# Side-chain substitutions in a minibinder for an epimerase/dehydratase

The target is an NAD-dependent epimerase/dehydratase domain-containing protein from Actinomycetes.

Target sequence: MVALRYHNVYGPGMPRDTPYSGVAAIFRSALEKGEPPRVFEDGGQMRDFVHVDDVAAANLAALACRDGFTAVNVCSGQPISILQVATALCDARGGAVAPVVTGQYRSGDVRHIVADPSRAARLLGFRAAVQPGDGLREFAFAPLR

Starting binder: RRKLSRKNAKRLIKLVKKNLEKQYKDFKKDYRRSLRRNGGSRREAFRRYQDFKWVEKRIARIIRKNLVA

Co-folded model of the target and the binder:
Amino acid sequence: MVALRYHNVYGPGMPRDTPYSGVAAIFRSALEKGEPPRVFEDGGQMRDFVHVDDVAAANLAALACRDGFTAVNVCSGQPISILQVATALCDARGGAVAPVVTGQYRSGDVRHIVADPSRAARLLGFRAAVQPGDGLREFAFAPLR
Amino acid sequence: RRKLSRKNAKRLIKLVKKNLEKQYKDFKKDYRRSLRRNGGSRREAFRRYQDFKWVEKRIARIIRKNLVA
Repeated sequence: MVALRYHNVYGPGMPRDTPYSGVAAIFRSALEKGEPPRVFEDGGQMRDFVHVDDVAAANLAALACRDGFTAVNVCSGQPISILQVATALCDARGGAVAPVVTGQYRSGDVRHIVADPSRAARLLGFRAAVQPGDGLREFAFAPLR
Repeated sequence: RRKLSRKNAKRLIKLVKKNLEKQYKDFKKDYRRSLRRNGGSRREAFRRYQDFKWVEKRIARIIRKNLVA
């Protein structure tokens, strides 16, 4: 069985308004209230965001794989900064609210997390179909939980 | 043509659920070791549990919708 390592999952039905909500849901909830997304540090921290339907597709592809302990990243392969995520959501919703960069740092936080999608492509034939720019534009209006 | 009977679609959904439970168990073991290096956060562990439950629902929708056509 292949071990799947999800990166930052987003998309329709994303859980929100919990102490453990992912950053995209937090930004989306702020925008629904007409409030600016608040971005820590300078917003330059890079992450990989993967659409939930791509994660679903990766799981279906993994059922056909009989490898015992291979770990693969489930990711878009297109790193994007947290400020870029916030900006994309603001722009898609009309641009009346802009992100606020707070400058706060969290001790011990890793500045950049990038993900290599190549092992999933080789072993599962899986590549993410949704690029973060397009996916976040859709996510700006997607129904959440 | 990817024609799945309702019976085979139910079997596939059940297999997916079992696979996701296994992945969550494996994630918990690996994540506990990873948390020690980064100062640890129960928030991240719980977020990943929510992700697995959410993904399970999306897969079930896809199987019912795209494999029946």

All structures and binding effects described here are predicted by computation, and none has been measured.

## Step 1: F46R

Phe46, in the binder's second helix, rests against Tyr20 in a target loop. F46R is predicted to be neutral, and the starting design remains the running best. Arginine keeps the contact, probably because its long chain and flat tip can also lie against a ring.

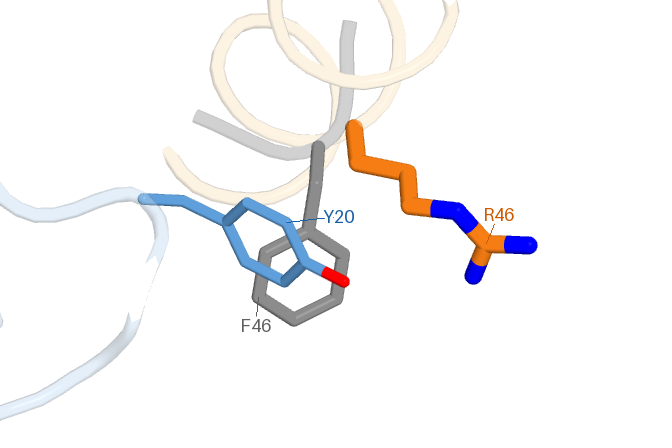
F46R beside target Tyr20, with the old side chain in gray, the new one in orange and the target in blue. Each close-up shows one of several predicted models, with close polar atoms joined by dashes; some don't hold up in repeat predictions, and the text doesn't count them.

## Step 2: V55E and I59V

Both positions, in the binder's second helix, face a target helix: Val55 meets the target's own Val55, and Ile59 meets Ala56, Asn59 and Leu60. Predicted affinity falls sharply, and the variant cannot be placed reliably. Burying a charge on this largely nonpolar surface is a plausible cause, although shortening Ile59 may contribute.

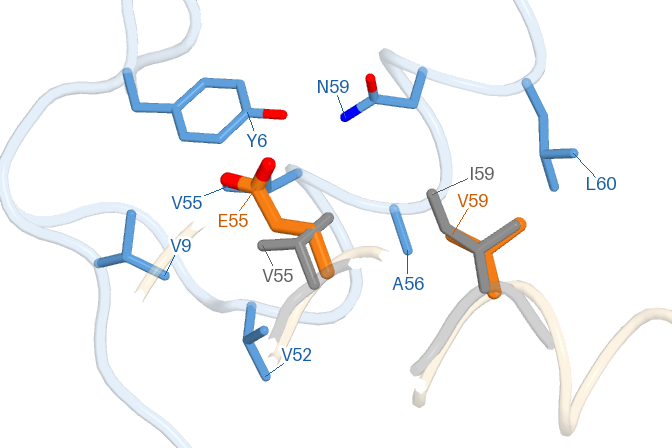
V55E and I59V, laid onto the earlier pose, with target Tyr6, Val55, Ala56, Asn59 and Leu60.

## Step 3: V16M, W54F and R58M

Val16, in the binder's first helix, touches target Leu63. Binder Trp54 covers target Val9 through Pro15 and Val52, hydrogen-bonding to the backbone of Pro12 and Gly13. Binder Arg58 meets Pro12 and Val52 and forms a salt bridge with Asp53.

The variant underperforms in silico, and its binding mode is uncertain. Phenylalanine lacks tryptophan's hydrogen-bond donor and methionine lacks arginine's charge, so lost polar contacts may be responsible.

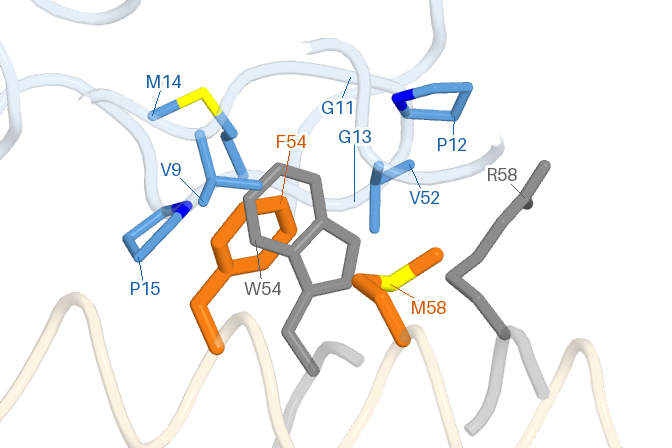
W54F and R58M with target Val9, Gly11 through Pro15, and Val52.

## Step 4: Q23S and F46R

Gln23, in the binder's first helix, lies against Leu4 on a target strand, and binder Phe46 against Tyr20. The pair is level with the running best by the score and is not kept. Ser23 only grazes target Val2, while Arg46 holds Tyr20. Gln23 seems to contribute little at this stage.

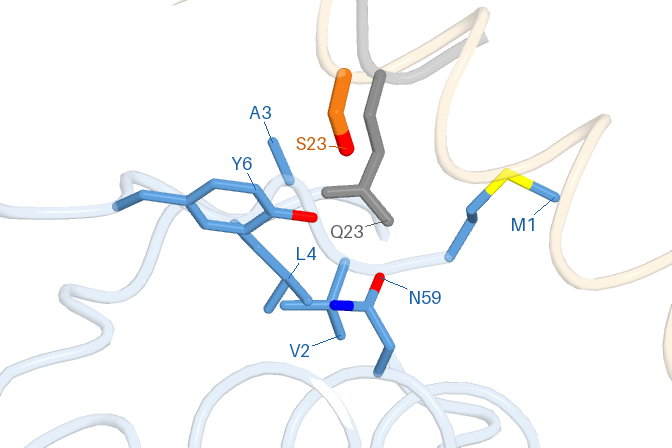
Q23S with target Met1 through Leu4, Tyr6 and Asn59.

## Step 5: K22F and F52Y

Lys22, in the binder's first helix, touches target Met1, and Phe52, in the second, touches Tyr6. Predicted affinity rises, making this the running best.

Phe22 spreads over target Met1, Val2 and Ala3, and Tyr52 stays on Tyr6. Binder Asn19 gains a hydrogen bond to Asn59, while Gln23 reaches Ala3 and bonds to the Val2 backbone. A broad ring plausibly suits this nonpolar stretch better than lysine, but neither substitution is tested alone.

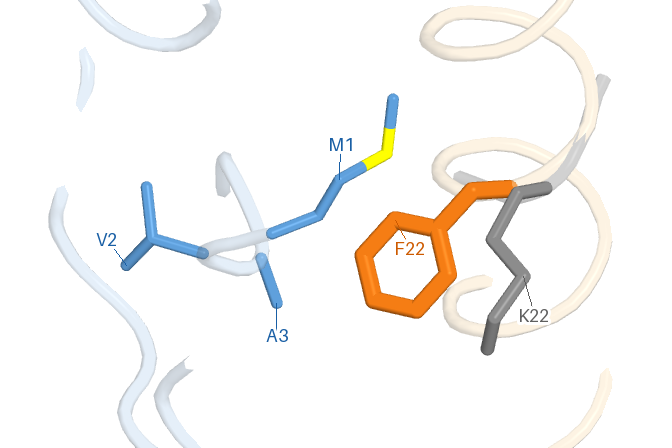
K22F with target Met1, Val2 and Ala3.

## Step 6: R43K and R47A

In the binder's second helix, Arg43 contacts target Tyr20, and Arg47 brushes Asn8 and Tyr20 through Gly22. The result is inferior by the score. Both new residues touch Tyr20, but the binder repositions. Its Asp30 gains a salt bridge with Arg5, while Phe46 leaves Tyr20 and Gln50 leaves Pro15. The arginines may help seat this helix against the loop.

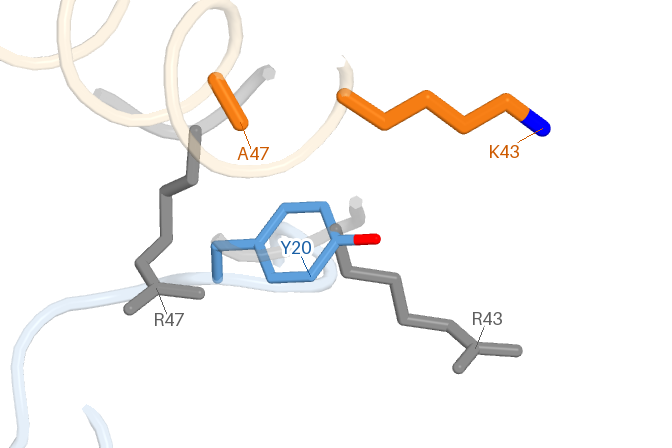
R47A and R43K beside target Tyr20, with the old binder laid onto the new pose.

## Step 7: W54Y and V55I

Binder Trp54 spans the target's Val9 to Pro15 segment, and binder Val55 meets target Val55. The combination is predicted to be deleterious. Tyr54 bonds to the backbone of Gly11 and Pro12 but gives up Tyr10, and binder Gln50 loses Pro15. Ile55 adds contact with target Tyr6. A single ring probably fills this site less well than tryptophan's fused rings.

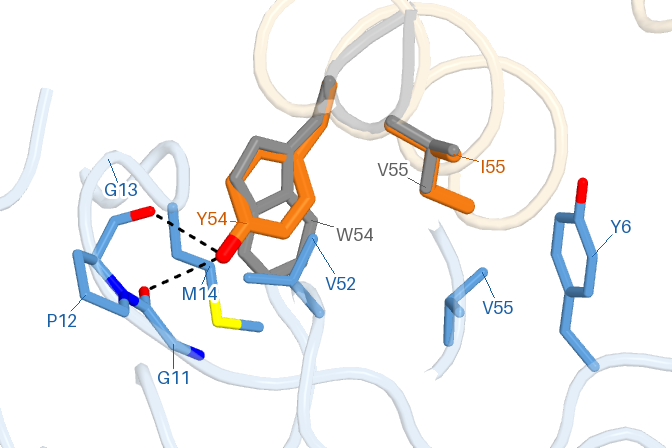
W54Y and V55I with target Tyr6, Gly11 through Met14, Val52 and Val55.

## Step 8: R47I and V55I

Binder Arg47 skims the target's Tyr20 loop, and binder Val55 faces target Val55. Predicted affinity is about unchanged, so the running best stands. Ile47 settles against Tyr20 and Ser21, and Ile55 again reaches Tyr6, while binder Asn19 loses its bond to Asn59. The apparent tolerance of Ile55 points to W54Y as the likelier liability in step 7.

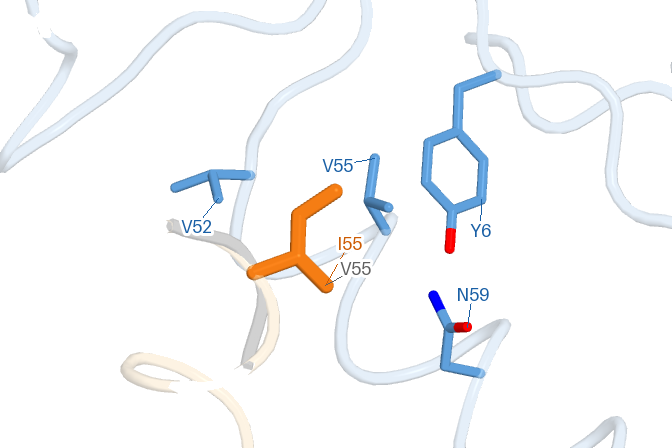
V55I with target Tyr6, Val52, Val55 and Asn59.

## Step 9: L20I, F46R and R48K

Leu20, in the binder's first helix, lightly touches target Tyr6 and Asn59. In the second, Phe46 rests on Tyr20 and Arg48 grazes Tyr6. This variant outperforms the running best in silico and replaces it.

Ile20 fits against Asn59, Arg46 hydrogen-bonds to Tyr20, and Lys48 bonds to the Tyr6 backbone. Binder Gln23 trades bonds to the Val2 and Leu4 backbone for bonds to Tyr6 and Asn59. Binder Tyr52 now bonds to the Leu4 backbone, and Asn19 loses its bond to Asn59. The rearranged network may explain the gain. F46R alone was neutral earlier, so it probably does not act by itself.

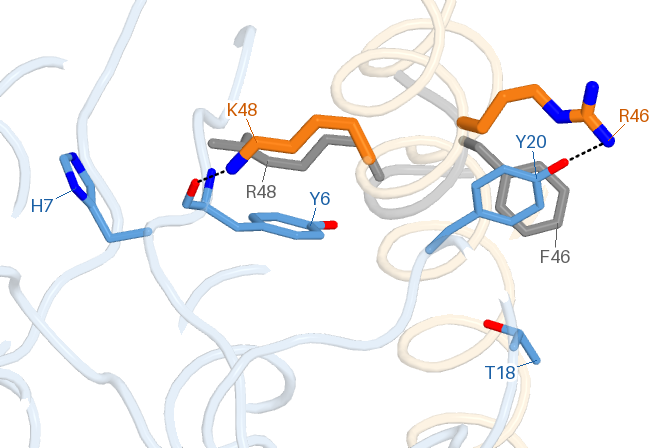
F46R and R48K with target Tyr6, His7, Thr18 and Tyr20.

## Step 10: K18Y, R58A and I59V

Lys18, in the binder's first helix, touches target Met1. Binder Arg58 meets Pro12, Val52 and Asp53, and Ile59 meets Ala56 and Asn59. Predicted affinity falls. Tyr18 adds Ala3, but Ala58 loses the salt bridge, Val59 retains only Ala56, and the binder moves. Shrinking neighboring side chains probably loosens its hold on the target helix.

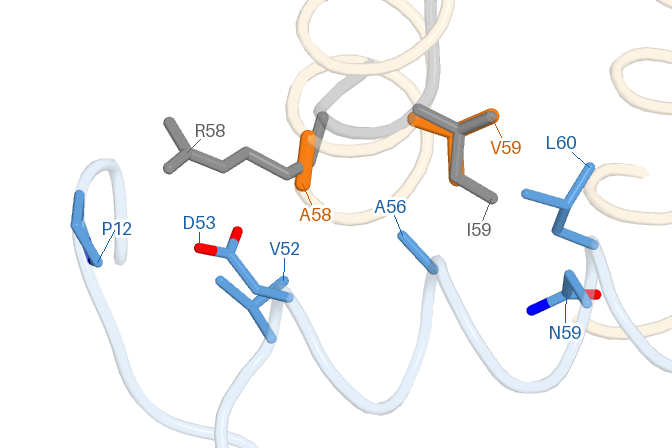
R58A and I59V with target Pro12, Val52, Asp53, Ala56, Asn59 and Leu60.

## Step 11: F22Y, R47F and I62A

Binder Phe22 covers target Met1 through Ala3, Arg47 lies against Tyr20, and Ile62, in the second helix, grazes Asp53 and Ala56. The variant is far inferior by the score. Phe47 reaches Thr18 as well as Tyr20, and Ala62 just brushes Ala56. The binder sits differently, with Tyr22 keeping only Met1 and Gln23 losing its bonds to Tyr6 and Asn59. Any of the substitutions might displace the first helix.

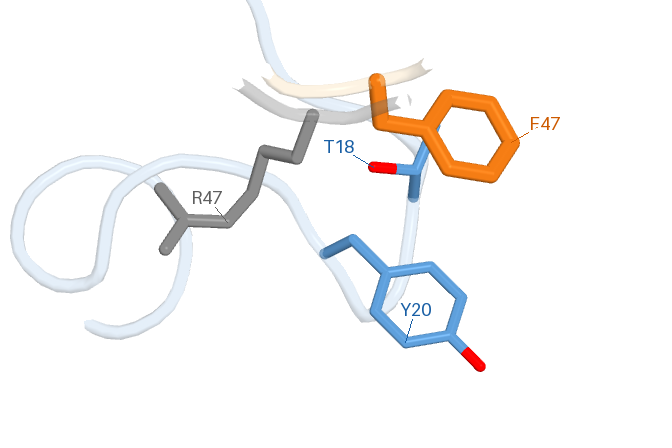
R47F with target Thr18 and Tyr20, with the old binder laid onto the new pose.

## Step 12: F22M, D26E and F27H

Along the binder's first helix, Phe22 covers target Met1 through Ala3, Asp26 touches Ala3 and pairs with Arg5, and Phe27 brushes Arg5. The set underperforms in silico. Met22 keeps only Met1, neither Glu26 nor His27 makes lasting contact, and binder Gln23 loses its bonds to Tyr6 and Asn59. Glutamate preserves the charge but not the salt bridge, suggesting that length matters too.

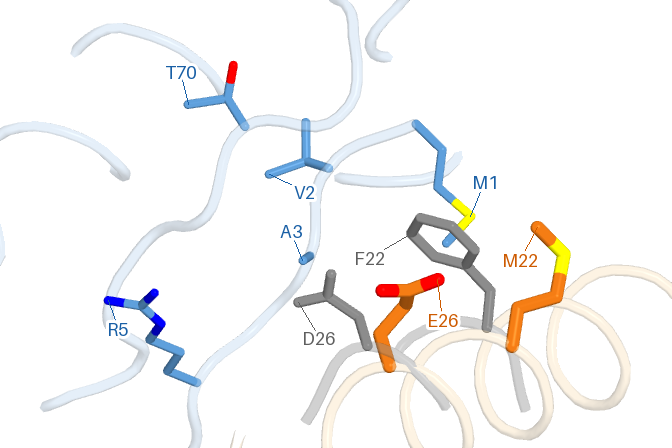
F22M and D26E with target Met1, Val2, Ala3, Arg5 and Thr70.

## Step 13: L12E, Q23M and Y52M

Leu12, in the binder's first helix, grazes target Leu63. Binder Gln23 touches Leu4 and bonds to Tyr6 and Asn59, while Tyr52 lies on Tyr6 and bonds to the Leu4 backbone. Predicted affinity falls steeply. Both methionines keep nonpolar contacts but forfeit the hydrogen bonds, and Glu12 lies near target Leu60 and Leu63. The lost network is a likely cause; Gln23 had not formed these bonds when serine was tolerated in step 4.

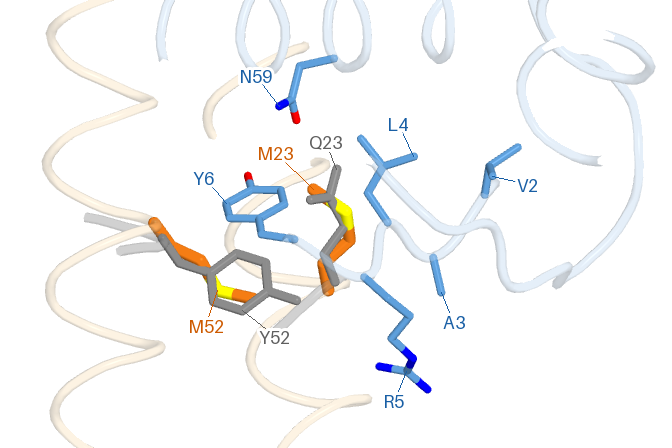
Q23M and Y52M with target Val2 through Tyr6 and Asn59.

## Step 14: D26S, Q50G and A60I

Binder Asp26 pairs with target Arg5. In the second helix, Gln50 touches Pro15 and bonds to Thr18, while Ala60 has no stable partner. The substitutions are predicted to be strongly deleterious. None of the new residues engages the target, and binder Phe22 loses Val2. Besides the lost polar contacts, glycine may destabilize the helix that carries Trp54.

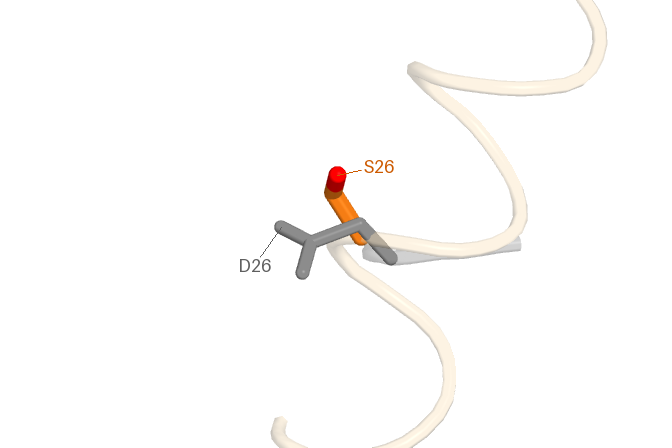
D26S, with the old binder laid onto the new pose and no target residue close enough to draw.

## Step 15: R58H

Binder Arg58 lies against target Pro12 and Val52 and forms a salt bridge with Asp53. The variant is superior by the score and becomes the running best. His58 gives up Pro12, keeps Val52 and hydrogen-bonds to Asp53. Unlike methionine or alanine, histidine offers the aspartate a polar partner, and it may cost less to immobilize than the flexible arginine.

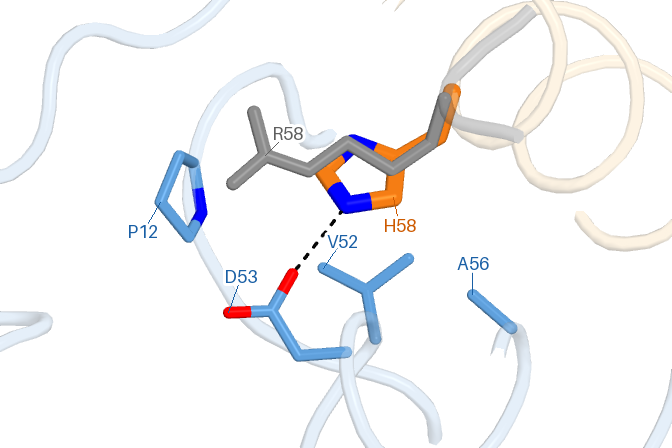
R58H with target Pro12, Val52, Asp53 and Ala56.

## Step 16: L12D and F27D

Binder Leu12 and Phe27 make glancing contact with target Leu63 and Arg5, respectively. The pair underperforms in silico. Each aspartate engages that same partner more closely, but binder Leu15 and Asn19 leave Leu63, and Lys48 loses its bond to Tyr6. A charge probably suits Leu63 poorly, and aspartate also tends to weaken helices.

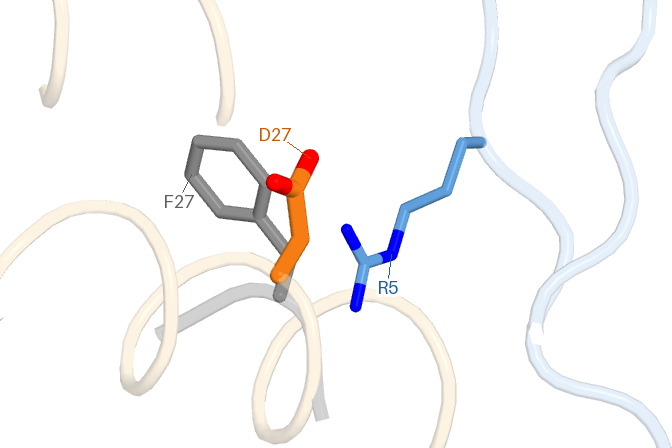
F27D beside target Arg5.

## Step 17: A45I and Q50V

In the binder's second helix, Ala45 has no persistent contact, and Gln50 now only brushes target Pro15, Thr18 and Tyr20. Predicted affinity falls. Ile45 finds no partner, and Val50 skims Tyr20 and Ser21. The binder reorients, taking Ile20 off Asn59 and Phe22 off Met1. The local contacts do not explain this, though β-branched residues can strain a helix.

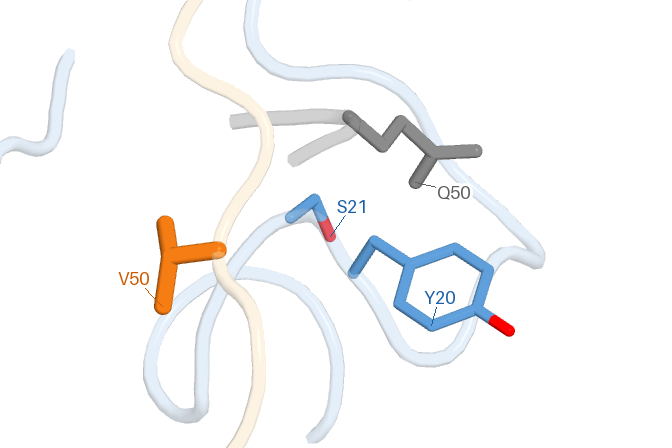
Q50V with target Tyr20 and Ser21, with the old binder laid onto the new pose.

## The resulting design

The best design, from step 15, carries L20I, K22F, F46R, R48K, F52Y and R58H. It is far superior to the start by the score, and its interface is modelled with confidence.

Final binder: RRKLSRKNAKRLIKLVKKNIEFQYKDFKKDYRRSLRRNGGSRREARRKYQDYKWVEKHIARIIRKNLVA

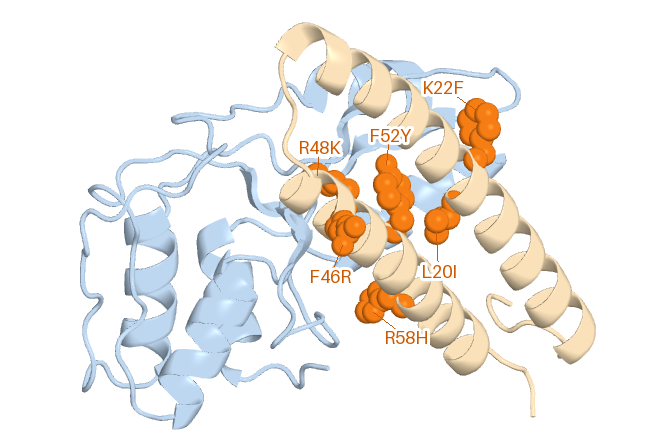
The final complex, with the target in pale blue, the binder in pale orange and the substituted side chains as orange spheres.

## What the target asks of a binder

Along the target's first strand, the predictions favor binder Phe22 over Met1 through Ala3 and a short acid at position 26, joined by Asp30, facing Arg5. They also favor hydrogen-bonding side chains: binder Gln23 to Tyr6 and Asn59, and Lys48 and Tyr52 to the strand's backbone.

At the target's loops, they favor binder Trp54 across Val9 to Pro15, glutamine at position 50 and arginines around Tyr20. Against the target helix, they favor nonpolar binder residues at 15, 20, 55 and 59, with histidine at 58 bonding to Asp53.

The predictions discourage acids at binder positions 12 and 55, smaller rings at 54, shortening Ile59, glycine or valine at 50, and nonpolar replacements for the hydrogen-bonding residues at 23, 52 and 58. These cautions are inferred from combined substitutions, and R58H is the only improvement traced to a single change.